# A helical minibinder against a YchJ-like protein

The starting design was an 81-residue helical minibinder set against a YchJ-like middle NTF2-like domain-containing protein from Gammaproteobacteria.

Target: MSVCPCTSGKAFNTCCGRFIFSSKADLQRKPAAKTPEQLMRSRFTAYALGNYGDYLLATWWPLTSQHLSSVELSQKSCEWVRLDVLEKGQKGNDGWVSFCAWYLDENGSEQAMCERSTFKRENGRWYYVDGDVS

Starting binder: SLLKEIDEFDRKARKSKDIKKDVEELKKIFEKFYPKVDKKGAKEKIKFLEKLLRRLDKAKPKPEIRQIMRQMIRIMQEVLQ

Co-folded model of the target and the binder:
């Protein structure tokens, strides 16, 4: 039994594991995240686990994901250790989430990346667009 | 040419371990790029580049910084071709 990397306190299989996939072929088979927060948590989990570059690209707005590669996104970029969701919301097909994602730097010290991410829903699916980091 | 300068920077940056120096050099390249381009003809790409530059100034994990730099390089190459 493993807890979800997104630090929601839920088991992986009942949290982000519902949504993420390691191959594009599973896009139609897996349920889509229903809210900006669910999508953001699942994308954090995909980064934290590594090997989910296809999921990251499939859930990324086409304009803002241009020139990104599934192979590179599948590499663990750093050791992500927890996620704090600060604010969330949606209005029609527009969404937002403000969060701090915590990682361990080269010295083992915790560092925060805080972002206000924006999302768009198109054809019933939420996409990450971009965000302002602070 | 500016396109040649960007290509050389891209090759050097892929092997570089000095991320602060690379970020500063990319900013100088963008300063040369921005006045040379037809902002109307590539409006969406230019707007996205401006957002990437702002994000680059505040990005903290090294892999995210490298990812942003690669996107900026590729988009600038696209616009200049």
């Amino acid at each position: 039994m493993s807890v979800c990397p997104c630090t929601s306190g839920k088991a992986f299989n009942t949290c982000c594991g519902r949504f993420i996939f390691s191959s594009k072929a599973d896009l139609q088979r897996k349920p889509a995240a229903k809210t900006p927060e669910q999508l953001m948590r699942s994308r954090f989990t995909a980064y934290a686990l590594g090997n989910y570059g296809d999921y990251l690209l499939a859930t990324w707005w086409p304009l803002t994901s241009q020139h990104l590669s599934s192979v590179e996104l599948s590499q663990k970029s750093c050791e992500w250790v927890r996620l704090d969701v600060l604010e969330k919301g949606q209005k029609g097909n527009d969404g937002w989430v403000s969060f701090c994602a915590w990682y361990l730097d080269e010295n083992g010290s915790e560092q925060a990346m805080c972002e206000r991410s924006t999302f768009k829903r198109e054809n019933g699916r939420w996409y990450y667009v971009d965000g302002d980091v602070s | 040419s500016l396109l040649k300068e960007i290509d050389e920077f891209d090759r050097k940056a892929r092997k570089s371990k000095d991320i602060k120096k690379d970020v500063e050099e990319l900013k100088k390249i963008f300063e040369k790029f921005y006045p040379k381009v037809d902002k109307k003809g590539a409006k969406e790409k230019i707007k996205f580049l401006e957002k990437l530059l702002r994000r680059l100034d505040k990005a903290k994990p090294k892999p995210e910084i490298r990812q942003i730099m690669r996107q900026m390089i590729r988009i600038m190459q696209e616009v200049l071709q």

All structures and outcomes here were computed, not measured. Below, target residues are always marked as such, and the rest belong to the binder.

Helix 3 ran from target T64 to the strands carrying target E115 and V133. The following loop lay against target Y103 and A112, while helix 4 reached target S77 and the stretch from target T64 to L68. Each variant was made from the template, meaning the best design up to that point.

## The face formed by helices 3 and 4

With K58→R, the template was predicted to be about matched as a binder, and it stayed in place. Both side chains rested against target V133, suggesting that either long, positively charged residue could cover the valine.

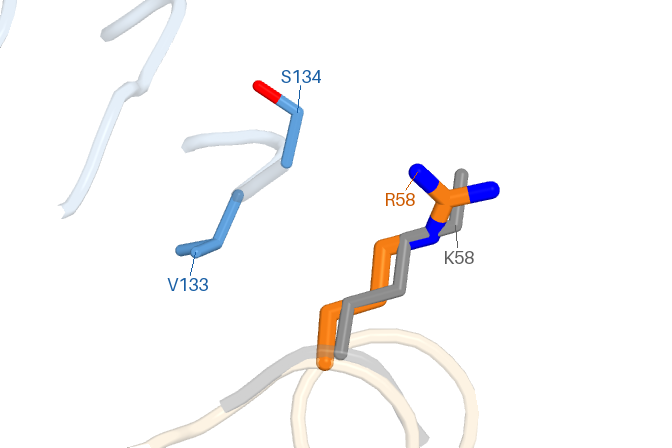
K58→R beside target V133 and S134, with the old side chain gray, the new one orange and target residues blue. Only one of the repeated predictions is pictured each time, with dashes for its possible hydrogen bonds; some don't hold up in repeat predictions, and the text doesn't count them.

With R55→Y + Q71→H in place, the binder was predicted to underperform the template by far. R55, in helix 3, had formed a salt bridge with target E115 and a hydrogen bond to the backbone of target G131. Q71, in helix 4, had bonded to the backbone of target T64 and Q66. Rings may have been unable to reproduce these bonds, but the variant could not be placed reliably.

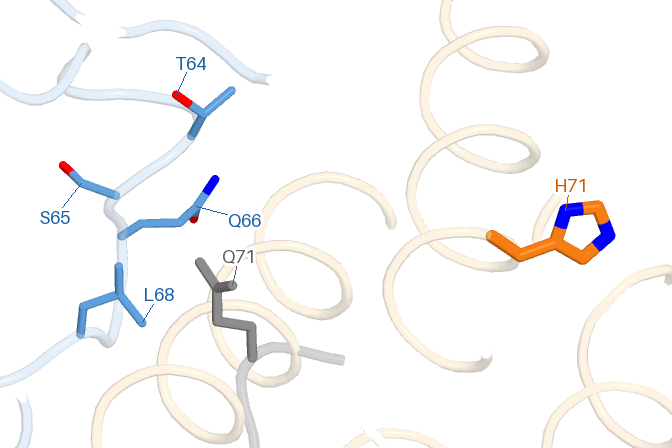
Q71→H, overlaid on the template's pose, near target T64, Q66 and L68.

K58→F + Q71→Y sharply reduced predicted binding. Aromatic rings replaced the lysine against target V133 and the backbone-binding glutamine, and no dependable pose emerged. Losing Q71 was a plausible cause, though neither swap was isolated.

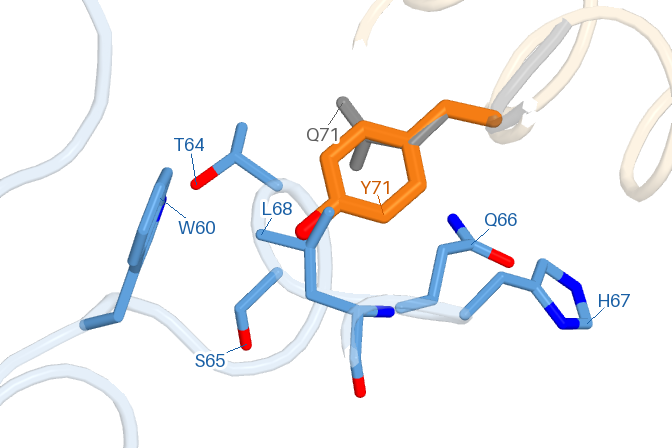
Q71→Y, overlaid on the template's pose, near target W60 and T64 to L68.

Against E78→K, the template remained the better predicted binder. E78, late in helix 4, had hydrogen-bonded to target H67, whereas lysine found no lasting partner, perhaps because it cannot accept a hydrogen bond. A new contact between R70 and target E72 did not compensate.

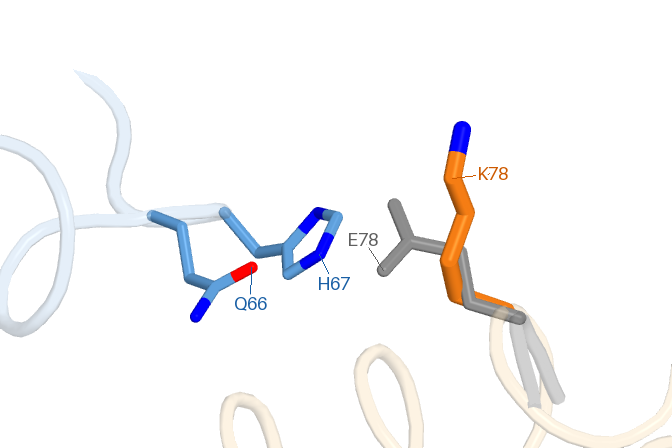
E78→K beside target Q66 and H67.

With F48→L + R54→K, the binder was predicted to outperform the template, and both helix 3 swaps were carried forward. Phenylalanine had lain against target T64, and leucine also reached target Q66. Neither residue at 54 held a steady contact. The smaller, more flexible leucine may have fitted better, but its share of the gain was not isolated.

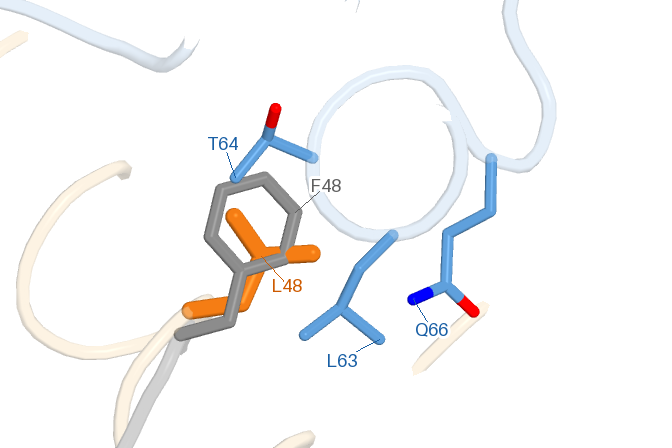
F48→L beside target L63, T64 and Q66.

In this new template, L48→I + R74→Q reduced predicted binding. Isoleucine kept target T64 but exchanged target Q66 for target L63. In helix 4, glutamine still met target H67, though without arginine's charge and reach. Either the altered branching or the loss of arginine could have been responsible.

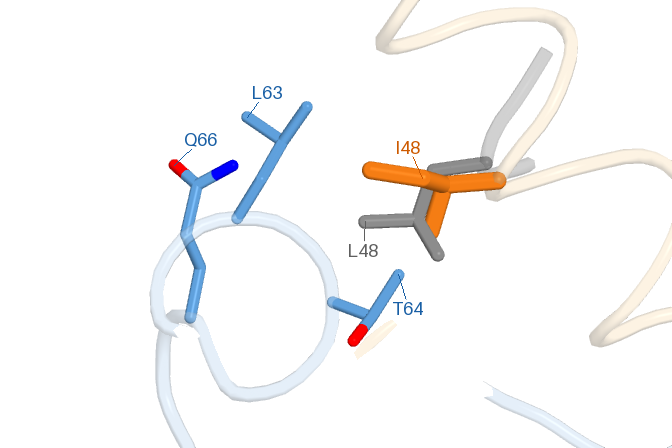
L48→I beside target L63, T64 and Q66.

Against K58→M + Q71→N, the template was predicted to be the better binder by far. The variant had no trustworthy placement. Methionine removed the charge beside target V133, while asparagine kept the amide at 71 on a chain one carbon shorter, possibly too short to reach the backbone of target T64 and Q66.

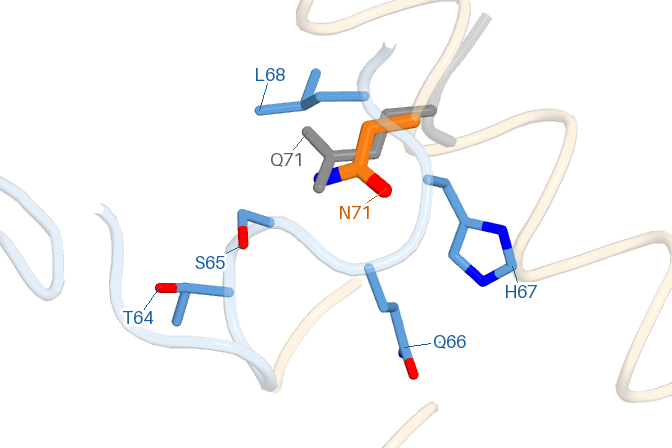
Q71→N beside target T64 to L68.

## Around the loop between helices 3 and 4

Carrying R55→Y + P61→V, the binder fell far below the template in predicted binding. P61 had nestled against target C78 and Y103, and its ring probably stiffened the loop. The variant gave up that ring along with the arginine at 55, and its position on the target was uncertain.

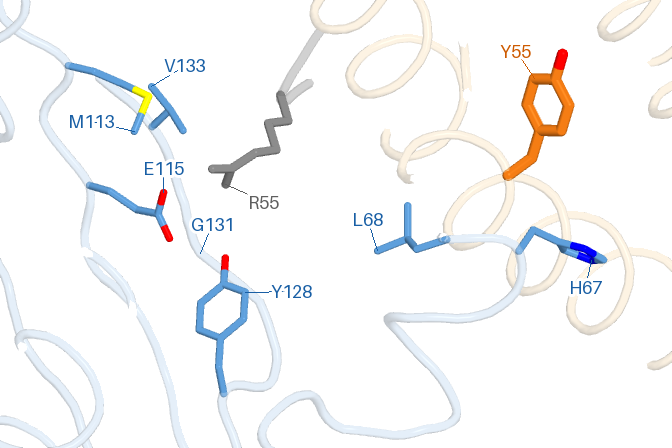
R55→Y, overlaid on the template's pose, near target M113, E115, G131 and V133.

K60→I + K62→H greatly weakened modelled binding. K60, in the loop, had only grazed target Y103, Q111 and A112, but K62, at the start of helix 4, had formed a salt bridge with target E106. Mostly neutral histidine would be expected to replace that bridge poorly, although no reliable pose was available to confirm this.

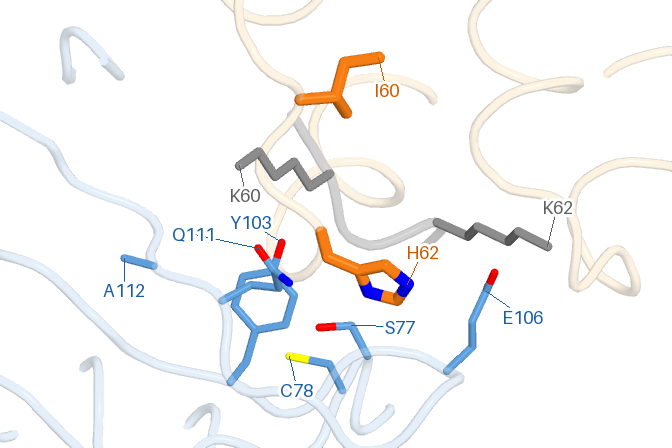
K60→I + K62→H near target Y103, E106, Q111 and A112.

With K15→E, the template was roughly equalled in predicted binding and was retained. Neither residue at this helix 1 position held a target contact, which probably explained why reversing the charge mattered so little.

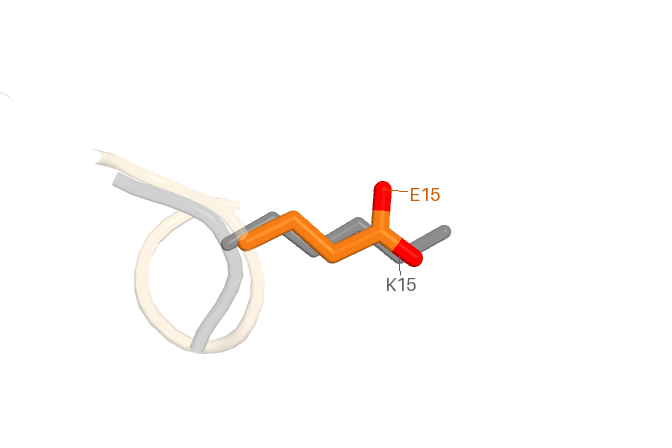
K15→E, with no target residue near enough to draw.

With P61→L + K62→I in place, the binder was predicted to underperform the template severely. The swaps removed both the proline against target C78 and Y103 and the charge paired with target E106, leaving no convincing pose. Hydrophobic bulk apparently could not stand in for that combination.

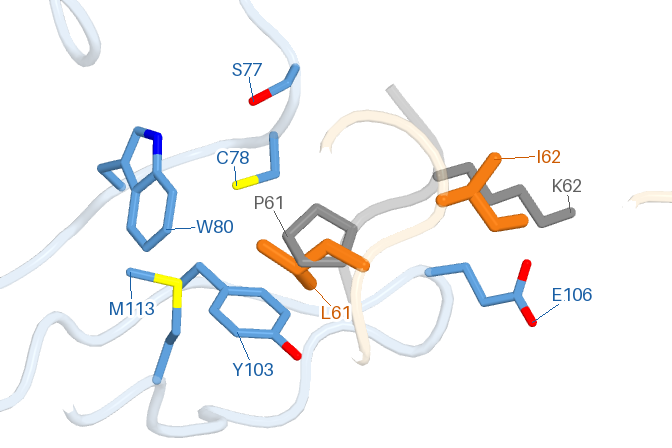
P61→L + K62→I near target C78, W80, Y103 and E106.

P63→Y boosted predicted binding and became part of the template. Proline, early in helix 4, had touched only target S77, whereas tyrosine also lay against target C78 and W80. Elsewhere, R74 gained a hydrogen bond to the backbone of target H67 and a salt bridge with target E72, while P61 lost target C78. The broad ring probably covered surface that proline could not reach, and may have helped helix 4 settle.

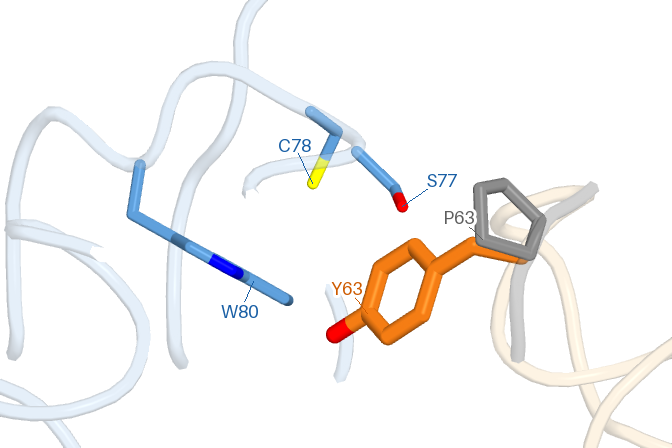
P63→Y beside target S77, C78 and W80.

Against K58→V + P61→L, the updated template was by far the better predicted binder. The variant sat differently: position 58 left target V133 and merely brushed target S77, and position 61 lost target Y103 without finding another partner. One or both original residues presumably helped set the binder's orientation.

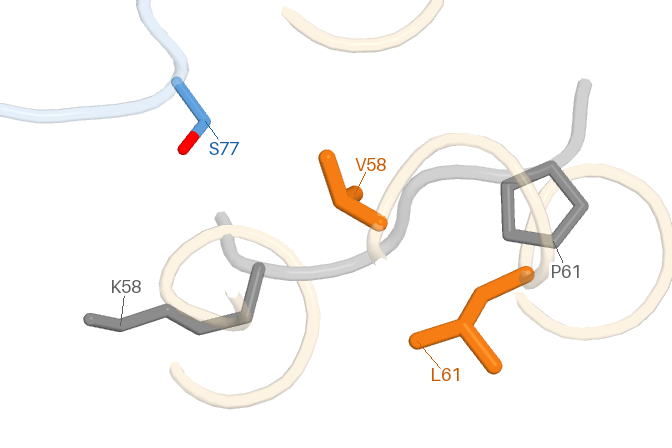
K58→V + P61→L near target S77, with the template overlaid on the variant's pose.

## Facing the target's strands

With R55→Y alone, the binder was predicted to trail the template by a wide margin. The pose changed, and tyrosine lay against target S77, instead of arginine's partners, target E115, G131 and V133. This swap was thus damaging by itself, probably because a rigid ring suited the polar groups along these strands poorly.

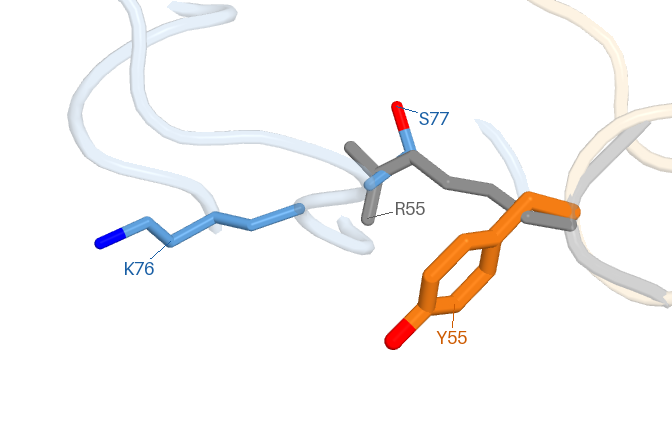
R55→Y near target K76 and S77, with the template overlaid on the variant's pose.

E44→I + R55→Y sharply reduced computed binding. E44, in helix 3, had rested against target L63, but offering that leucine a hydrophobic neighbor did not rescue the tyrosine swap. With no credible pose, the effect of isoleucine itself remained unknown.

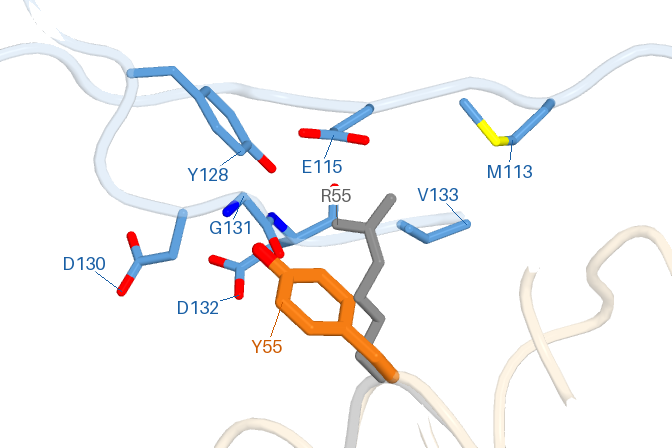
R55→Y, overlaid on the template's pose, near target E115 and D130 to V133.

Against K54→R + E64→L, the template remained much the better predicted binder. In an altered pose, position 54 lost its faint contact with target D132, while leucine in helix 4 pressed against target M113, which glutamate had only skimmed. Since the starting design had tolerated arginine at 54, leucine may have favored the different placement, but the contacts did not settle this.

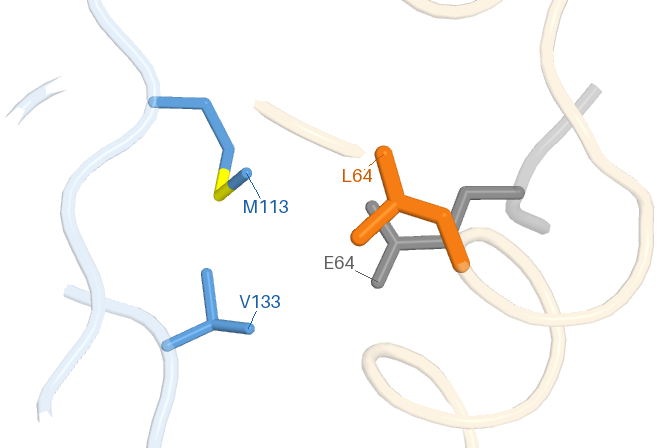
E64→L beside target M113 and V133.

With R55→N + E64→Q, the binder was predicted to outperform the template, and both swaps were kept. Asparagine gave up the salt bridge with target E115, but still lay against target V133 and hydrogen-bonded to the backbone of both target G131 and V133. Q64 only lightly touched target M113, E115 and V133. Elsewhere, K51 gained a salt bridge with target D132, Y63 reached target Y47, and Q67 traded contact with target L68 for a hydrogen bond to target Y47.

A compact amide can both donate and accept hydrogen bonds, which probably suited the exposed strand backbone. Neutralizing position 64 may also have eased repulsion from target E115. Neither swap was tested alone.

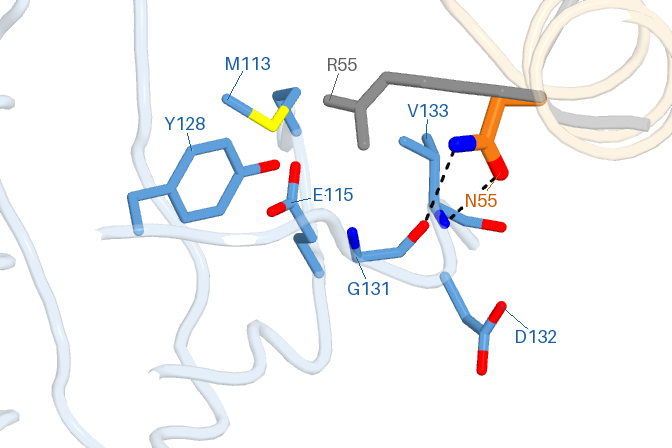
R55→N beside target E115, G131, D132 and V133.

## The whole interface

That variant was the best overall. It carried F48→L + R54→K + R55→N + P63→Y + E64→Q and was predicted to bind far better than the start, with a confidently modelled interface.

Final binder: SLLKEIDEFDRKARKSKDIKKDVEELKKIFEKFYPKVDKKGAKEKIKLLEKLLKNLDKAKPKYQIRQIMRQMIRIMQEVLQ

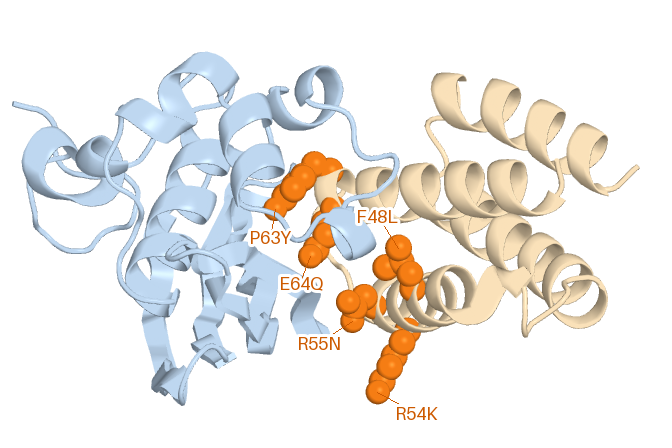
The final complex, with the target pale blue, the binder pale orange and side chains that differ from the start as orange spheres.

The predictions favored hydrogen bonds to the target's backbone in two places: glutamine at 71 for target T64 and Q66, and asparagine at 55, introduced with glutamine at 64, for target G131 and V133. They also favored tyrosine at 63 against target Y47, S77, C78 and W80, the only gain traced to a single swap.

Around these positions, the preferred design had leucine at 48, accompanied by lysine at 54, a long basic residue at 58 and proline at 61. Positive side chains at 51, 62 and 74 paired with target D132, E106 and E72, respectively, and glutamate at 78 bonded to target H67.

The predictions argued most directly against tyrosine at 55 and lysine at 78. Every variant that replaced Q71, P61 or K62, or put leucine at 64, also had far weaker predicted binding, although each of those swaps came with another.